# Fitting a nanobody to the surface of a DUF1330 protein

A surface that mixes charged side chains, exposed hydrocarbon and open backbone poses a chemical problem: a binder must cover the nonpolar parts while replacing the water it strips from the polar ones. This site, on a bacterial DUF1330 domain-containing protein, presented all three, with a helix lying beside loops and arginine-bearing strands. The structures and binding outcomes described here came from computational prediction, not measurement.

Target sequence: MGAYVIVDIEVHNREKYPEYLAQITPTVYACGGRYWVRGAQAEVVSGQWQPKRLVVMEFPSVEVARHWATCAEYAPIHALRNAYASANMIIVEGSVDFSG

Starting nanobody: EVQLVESGGGLVQAGGSLRLSCVASGITIRNHELAWYRQPPGNERDWVATIWGSKLEYADSVKGRFTVSRDNAKNTLYLQMNSLEPEDTATYYCWDYQLNIWGQGTLVTVSS

Here is the predicted structure of the unmutated complex.
Amino acid sequence: MGAYVIVDIEVHNREKYPEYLAQITPTVYACGGRYWVRGAQAEVVSGQWQPKRLVVMEFPSVEVARHWATCAEYAPIHALRNAYASANMIIVEGSVDFSG
Amino acid sequence: EVQLVESGGGLVQAGGSLRLSCVASGITIRNHELAWYRQPPGNERDWVATIWGSKLEYADSVKGRFTVSRDNAKNTLYLQMNSLEPEDTATYYCWDYQLNIWGQGTLVTVSS
Repeated sequence: MGAYVIVDIEVHNREKYPEYLAQITPTVYACGGRYWVRGAQAEVVSGQWQPKRLVVMEFPSVEVARHWATCAEYAPIHALRNAYASANMIIVEGSVDFSG
Repeated sequence: EVQLVESGGGLVQAGGSLRLSCVASGITIRNHELAWYRQPPGNERDWVATIWGSKLEYADSVKGRFTVSRDNAKNTLYLQMNSLEPEDTATYYCWDYQLNIWGQGTLVTVSS
């Protein structure tokens, strides 16, 4: 069952942020992930949430998404994001939409 | 193949103007977060400006002098540079945050 990682990012260090993107992007693909939304401008239809830079990634499972987000190998790369931006990141399990 | 190609650089006198173009091929950049960076000779690459939807942001050093814009029909990002100073001398690169790719760069030289 697929899982989604949703990130709302505010970039603070535009000088260095491309360095993070160059390093993190291959890790998503290496875990079998893909991007559905990557910084496209969000239209607020209602509510109080004012997203900044919204990213939506899909991974093969919650377990893979959690591994990608927390494993020691990628931790230095996630640390670059934390140094160059503020981010709220969540993992959400995908809904089953078919009989399996 | 997906490419970003900058053009419009050259030699210009201080106080002058240039317009840089970055043409995308192989993909539509209409909804993309796009930026200009520059690398002065012998220095690290610096951020210049970003366009994201209707939001425009500029480095302090270029505010009021540079304007970033986009022509979606031509799939092109622009940088209008006015009141150029010798310190603006650099190779200018466009960057697409969604594609995670750079253009080849275009050299701007501002003589005093």

Residues were numbered sequentially along each chain, without an antibody numbering scheme. Initially, binder Glu33 formed salt bridges with target Arg14 and Arg53, and binder Glu57 also paired with Arg14. Binder Trp95, Tyr97 and Trp102 lay against the helix. Each step made one or two swaps in the reference, the best design up to that point.

## The arginines and the neighboring helix

Step 1 combined E57W in CDR2 with N100S in CDR3 and came out behind in the prediction. Tryptophan only grazed target Arg14, where glutamate had formed a salt bridge, and binder Thr50 and Tyr97 also lost contacts with that arginine. Ser100 exchanged asparagine's contacts with target Leu21 for hydrogen bonds to Thr25 and Arg38. The losses around Arg14 plausibly outweighed any gain.

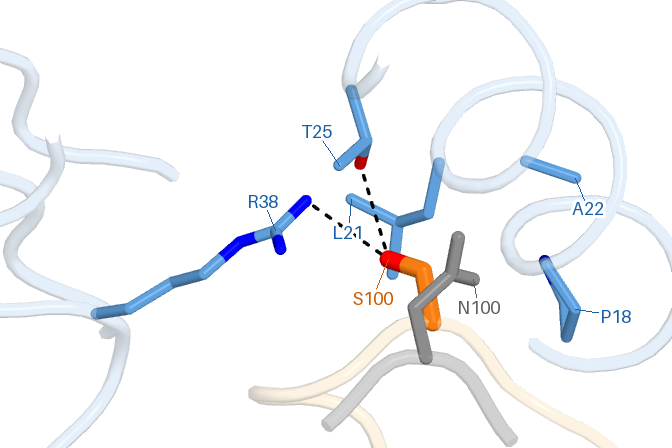
N100S near target Leu21, Thr25 and Arg38, with the old side chain gray, the new one orange and target residues blue. The close-ups each come from a single predicted structure, whose polar contacts are dashed; only those that persist from model to model count as bonds in the text.

Step 2, N31W in CDR1 with N100F, was expected to give a weaker binder. Asn31 had only brushed target Ala40, and tryptophan found no lasting partner. Phe100 lay against target Leu21, Tyr35 and Arg38, but its ring could not replace asparagine's hydrogen bond to the Leu21 backbone. Binder Trp52 also lost its bond to target Gly39.

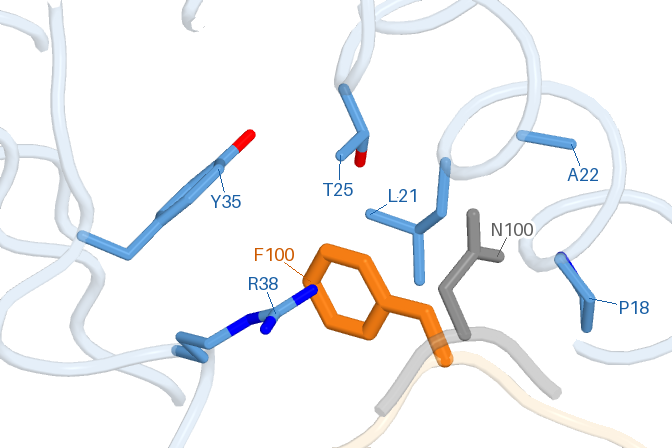
N100F beside target Leu21, Tyr35 and Arg38.

Step 3 made the single CDR1 swap E33R, which was predicted to be very harmful. The nanobody could no longer be placed reliably on the target. Because glutamate had paired with target Arg14 and Arg53, repulsion between positive charges was the likely cause.

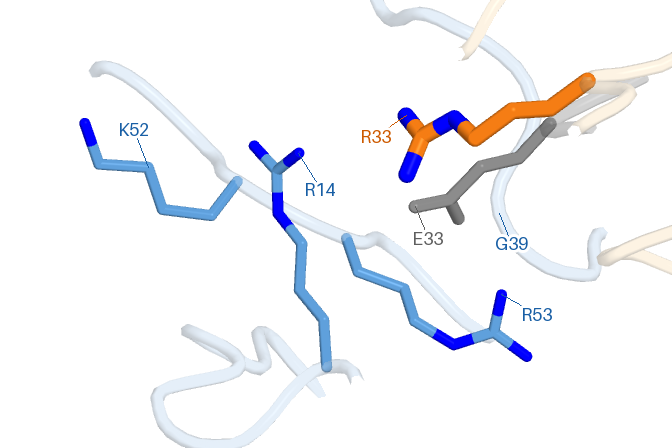
E33R with target Arg14, Lys52 and Arg53.

In step 4, the CDR3 swaps Q98D and N100K came out far behind in the prediction. Gln98 had rested on target Arg38 and Asn100 on Leu21, but the variant yielded no dependable complex, so neither swap could be singled out.

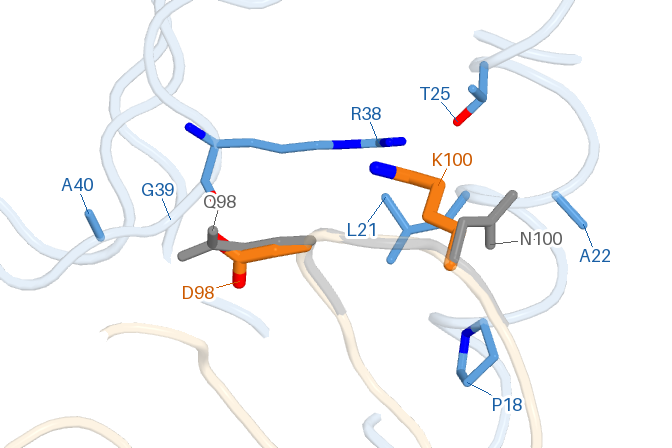
Q98D and N100K laid onto the earlier design's pose, near target Leu21 and Arg38.

Step 5 introduced Y97W in CDR3 and was expected to give a stronger binder. Tyrosine had hydrogen-bonded to target Arg14 and touched Tyr17. The larger indole gave up that bond but reached across Tyr17, Leu21, Arg38, Gly39 and Arg53, while binder Thr50 gained a hydrogen bond to Arg14. Arginine offers rings a hydrocarbon stem and a flat cationic face, so broader packing probably explained the gain. This variant became the reference.

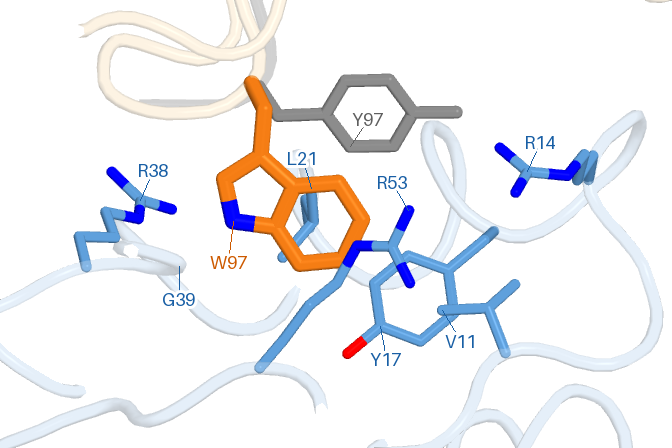
Y97W among target Arg14, Tyr17, Leu21, Arg38 and Arg53.

## CDR2 and the target loop at Gln41

Step 6 paired W52N in CDR2 with N100S and came out ahead in the prediction. Asn52 hydrogen-bonded to the backbone of target Gly39, as tryptophan had, and to that of Gln41. Nearby, binder Ser54 gained bonds to Gln41, suggesting that the smaller residue let the loops fit more closely. Ser100 traded packing on target Leu21 for a hydrogen bond to Arg38. Both swaps were carried forward, their separate contributions unresolved.

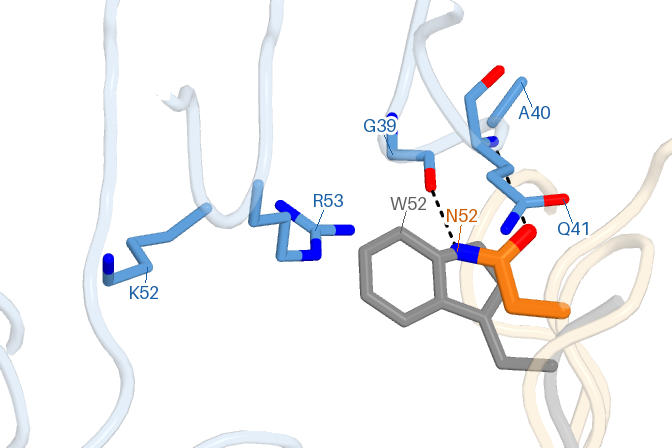
W52N beside target Gly39, Ala40 and Gln41.

Step 7, N31R with the CDR2 swap S54A, was predicted to be harmful. Arg31 made no lasting contact, and alanine, lacking a hydroxyl, lost serine's bonds to target Gln41. Binder Asn52 also let go of the target loop, hinting that these CDR2 residues supported each other.

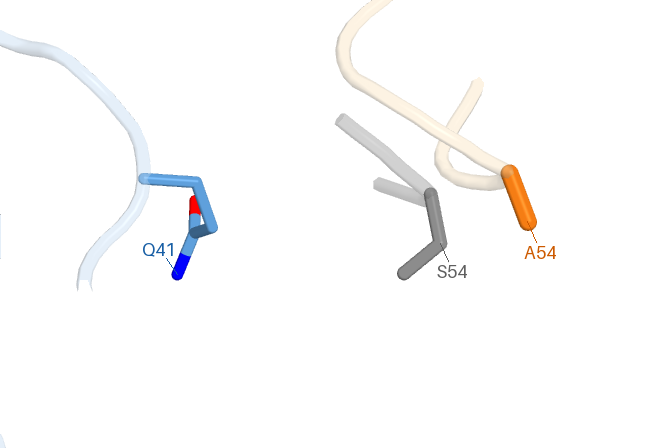
S54A opposite target Gln41.

Step 8 combined N52G with S54A and was expected to give a much weaker binder. Neither small residue retained the hydrogen bonds to the target loop, and binder Glu33 lost its salt bridge to target Arg53. Removing these polar side chains apparently disturbed more than their immediate surroundings.

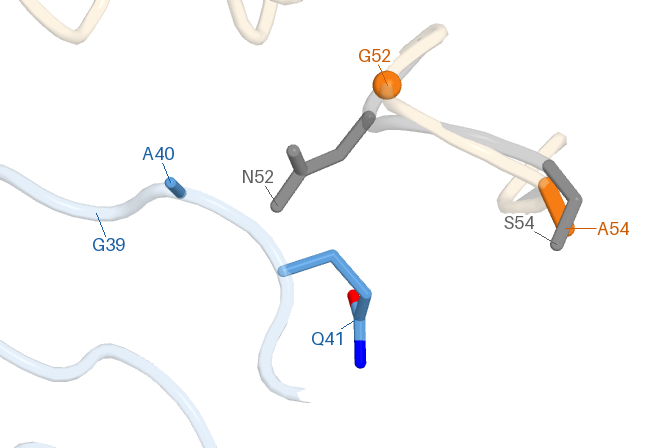
N52G and S54A beside target Gly39, Ala40 and Gln41.

## CDR3 and its neighbors around target Arg38

Step 9 tested S100F alone, and it came out behind in the prediction. The ring settled against target Leu21, Tyr35 and Arg38 at the cost of serine's hydrogen bond to Arg38, and binder Asn52 lost its hold on Gly39 and Gln41. Bulk in CDR3 may therefore have shifted CDR2 out of position.

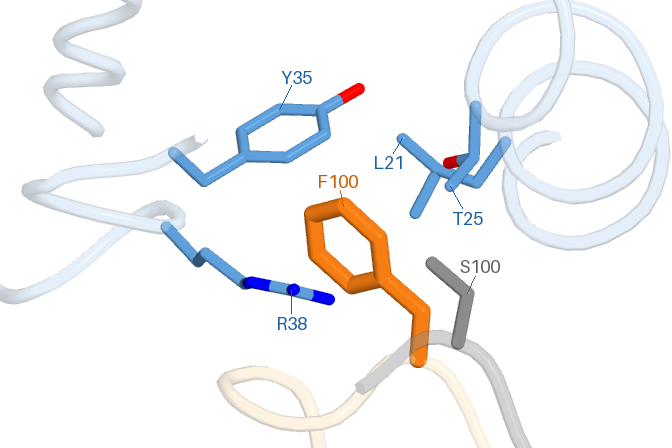
S100F among target Leu21, Thr25, Tyr35 and Arg38.

In step 10, E57P with Q98D was predicted to be severely harmful. Proline removed the salt bridge to target Arg14, although binder Glu33 picked one up. Asp98 touched target Ala40 in place of glutamine's packing and hydrogen bonds at Arg38. Proline also lacks a backbone NH and could have distorted its strand, but the pairing left the cause uncertain.

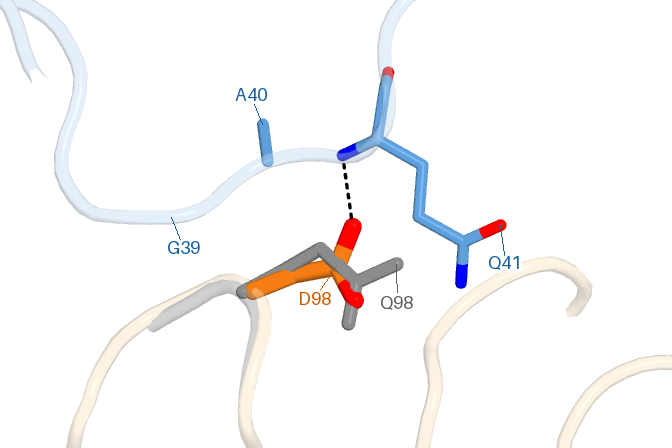
Q98D near target Gly39, Ala40 and Gln41, with the old binder laid onto the new pose.

Step 11, N31D with S54Q, was expected to weaken binding. Asp31, like the other replacements there, found no stable partner. Gln54 lost serine's bonds to target Gln41 despite being polar, which suggested that side-chain length mattered as well as the ability to hydrogen-bond.

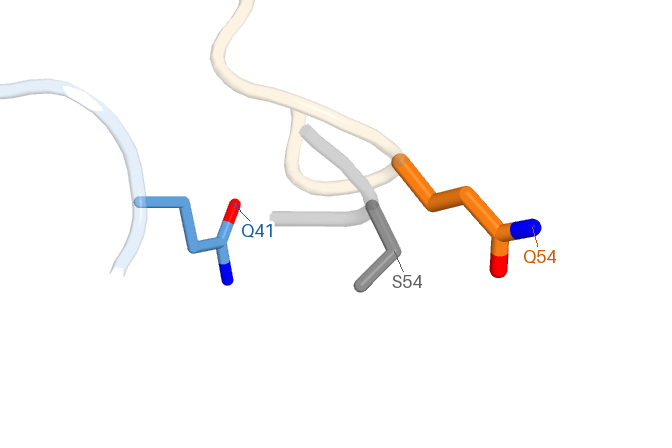
S54Q opposite target Gln41.

Step 12 joined W97F to Q98D and was predicted to be helpful. Phenylalanine kept tryptophan's packing on target Tyr17 and Leu21 and touched Arg53 instead of Pro18. Asp98 lost glutamine's side-chain bond to target Arg38 but retained the packing and the bond from its own backbone. Its charge may have suited that arginine, though no salt bridge appeared. Binder Ser100 added contacts with target Leu21 and Thr25, and binder Tyr37 with Pro18, consistent with a closer seat on the helix. The pair entered the reference together, even though Q98D had belonged to two earlier losing combinations.

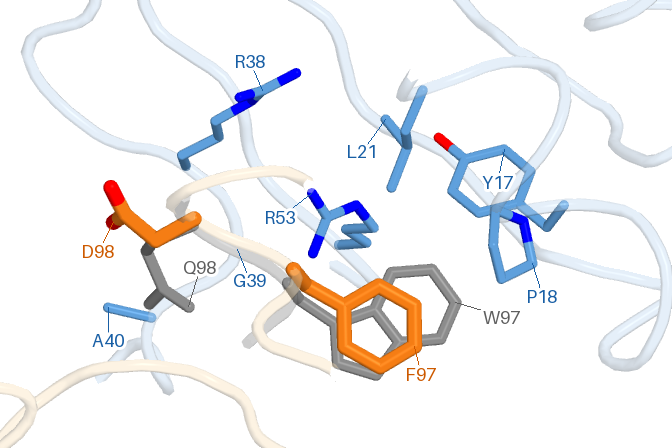
W97F and Q98D with target Tyr17, Leu21, Arg38 and Arg53.

Step 13, F97W with S100W, fell behind in the prediction. Trp97 left target Leu21 and Arg53 for Val11, Arg14 and Pro18, keeping Tyr17. Trp100 spread over a patch including target Leu21, Tyr35, Arg38 and Val55 but gave up serine's bond to Thr25. Binder Asn52 lost its bonds to the target backbone, so the extra packing seemed again to come at CDR2's expense.

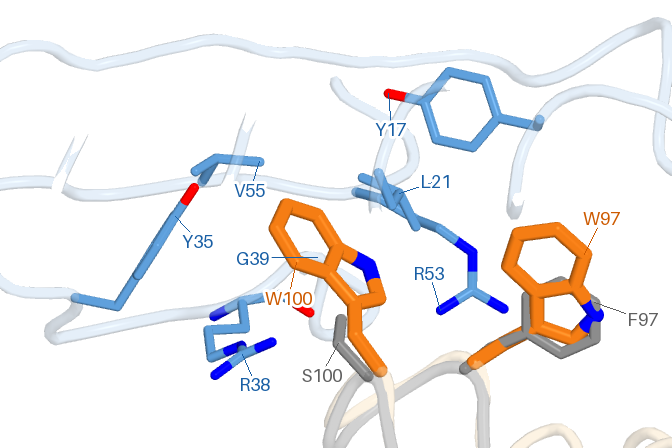
F97W and S100W near target Tyr17, Leu21, Tyr35 and Arg38, with the old binder laid onto the new pose.

Step 14 combined N52R with S100W and was expected to give a weaker binder. Trp100 covered much the same patch as before. Arg52 lacked asparagine's bonds to the target backbone and brought a positive charge near target Arg53, while binder Ser54 lost its bonds to Gln41. Repulsion and crowding could both have contributed.

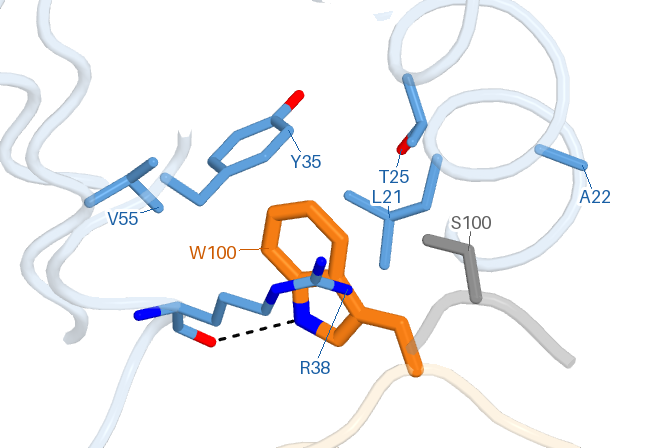
S100W against target Leu21, Tyr35, Arg38 and Val55.

In step 15, N52R with F97W was predicted to be harmful. Arg52 hydrogen-bonded to target Gln41 but again sat near Arg53, and binder Ser54 again lost its bonds. Trp97 moved off target Leu21 toward Val11 and Arg14, while binder Asp98 bonded to Ala40 and Gln41 instead of Arg38. The new contacts apparently did not repay those lost.

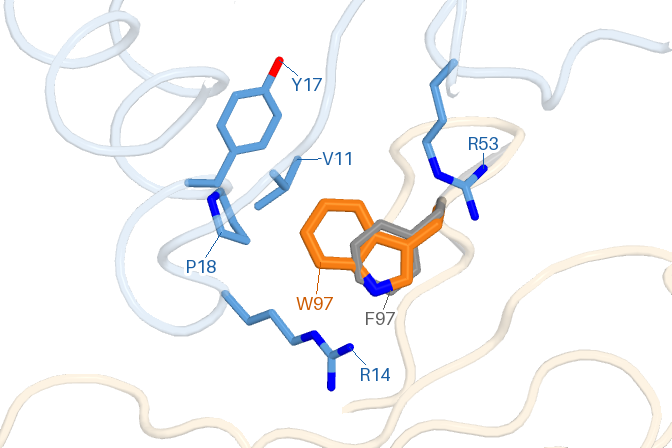
F97W near target Val11, Arg14, Tyr17 and Arg53, with the old binder laid onto the new pose.

## The helix face and the CDR2 turn

Step 16, F97M with S100H, came out far behind in the prediction. Methionine touched the same target residues as phenylalanine, while histidine rested on Ala22 and Thr25 without serine's hydrogen bonds. Losing those bonds and exchanging a rigid ring for a flexible chain may both have mattered, but the contacts did not fully explain so large a drop.

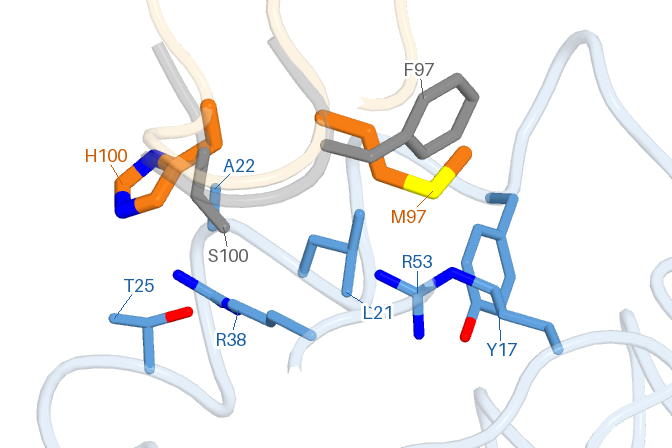
F97M and S100H with target Tyr17, Leu21, Ala22, Thr25 and Arg53.

Step 17 paired N52D with S100G and was expected to give a far weaker binder. No trustworthy arrangement of the complex emerged. Aspartate cannot donate hydrogen bonds as Asn52 could at the target loop, and glycine has no hydroxyl to offer target Thr25 and Arg38, so two anchors may have failed at once.

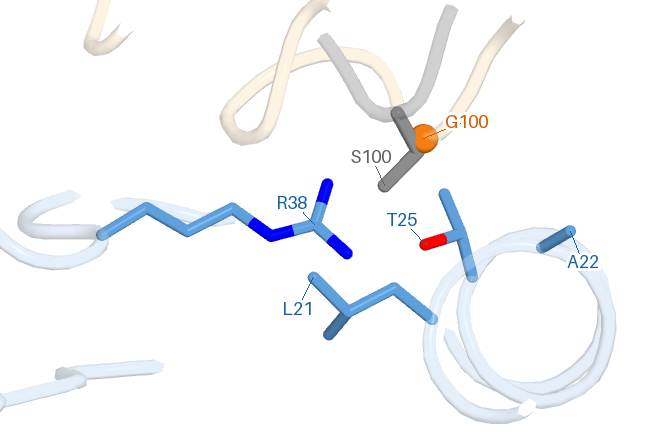
S100G near target Leu21, Thr25 and Arg38.

Step 18 made the CDR2 swap G53Y alone, which was predicted to be very harmful. Both residues merely skimmed target Gln41, yet neighboring binder Asn52 and Ser54 lost contacts with it. Glycine adopts backbone angles that other residues resist, so its role was probably to shape the turn.

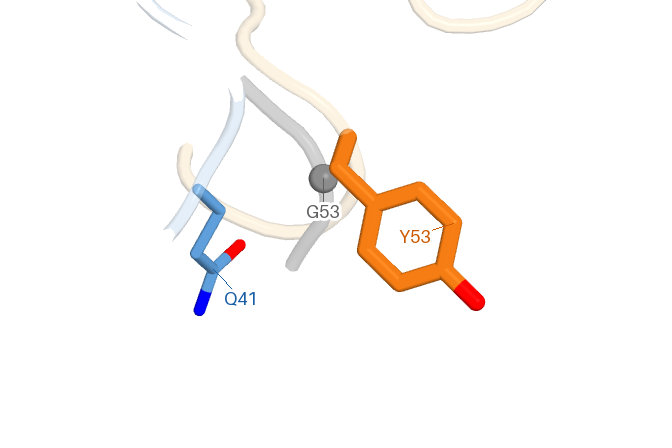
G53Y beside target Gln41.

## The whole interface

The best design was the reference from step 12, carrying W52N, Y97F, Q98D and N100S. It came out far ahead of the starting nanobody in the prediction, with a confidently modelled interface.

Final nanobody: EVQLVESGGGLVQAGGSLRLSCVASGITIRNHELAWYRQPPGNERDWVATINGSKLEYADSVKGRFTVSRDNAKNTLYLQMNSLEPEDTATYYCWDFDLSIWGQGTLVTVSS

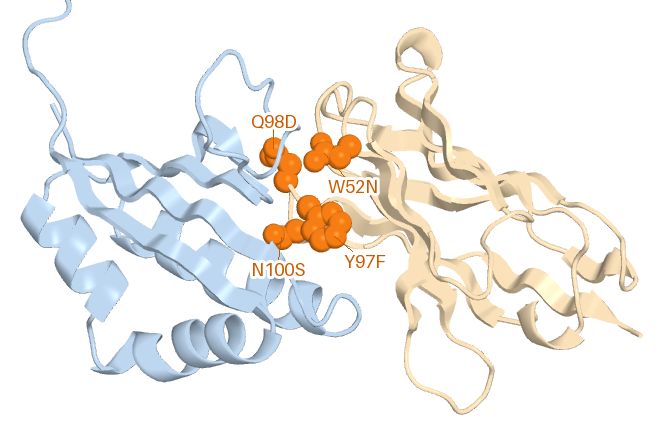
The final complex, with the target pale blue, the binder pale orange and side chains that differ from the start as orange spheres.

The predictions favored acidic binder residues opposite the target's positive charges: Glu33 at Arg53, Glu57 at Arg14 and the untested Glu44 at Lys16. Against the helix they favored an aromatic ring at binder position 97, best as phenylalanine alongside Asp98. Binder Tyr37, Trp47, Trp95 and Trp102 supplied further packing but were never varied.

Elsewhere the predictions preferred short polar side chains: binder Asn52 and Ser54, with glycine between them, for the target loop from Gly39 to Gln41, and binder Ser100 for target Thr25 and Arg38. They disfavored designs with arginine at binder position 33 or 52, bulk at 53 or 100, or no glutamate at 57, and position 31 offered no useful contact. Designs that gained packing while giving up CDR2's hydrogen bonds to the target loop were repeatedly expected to bind more weakly.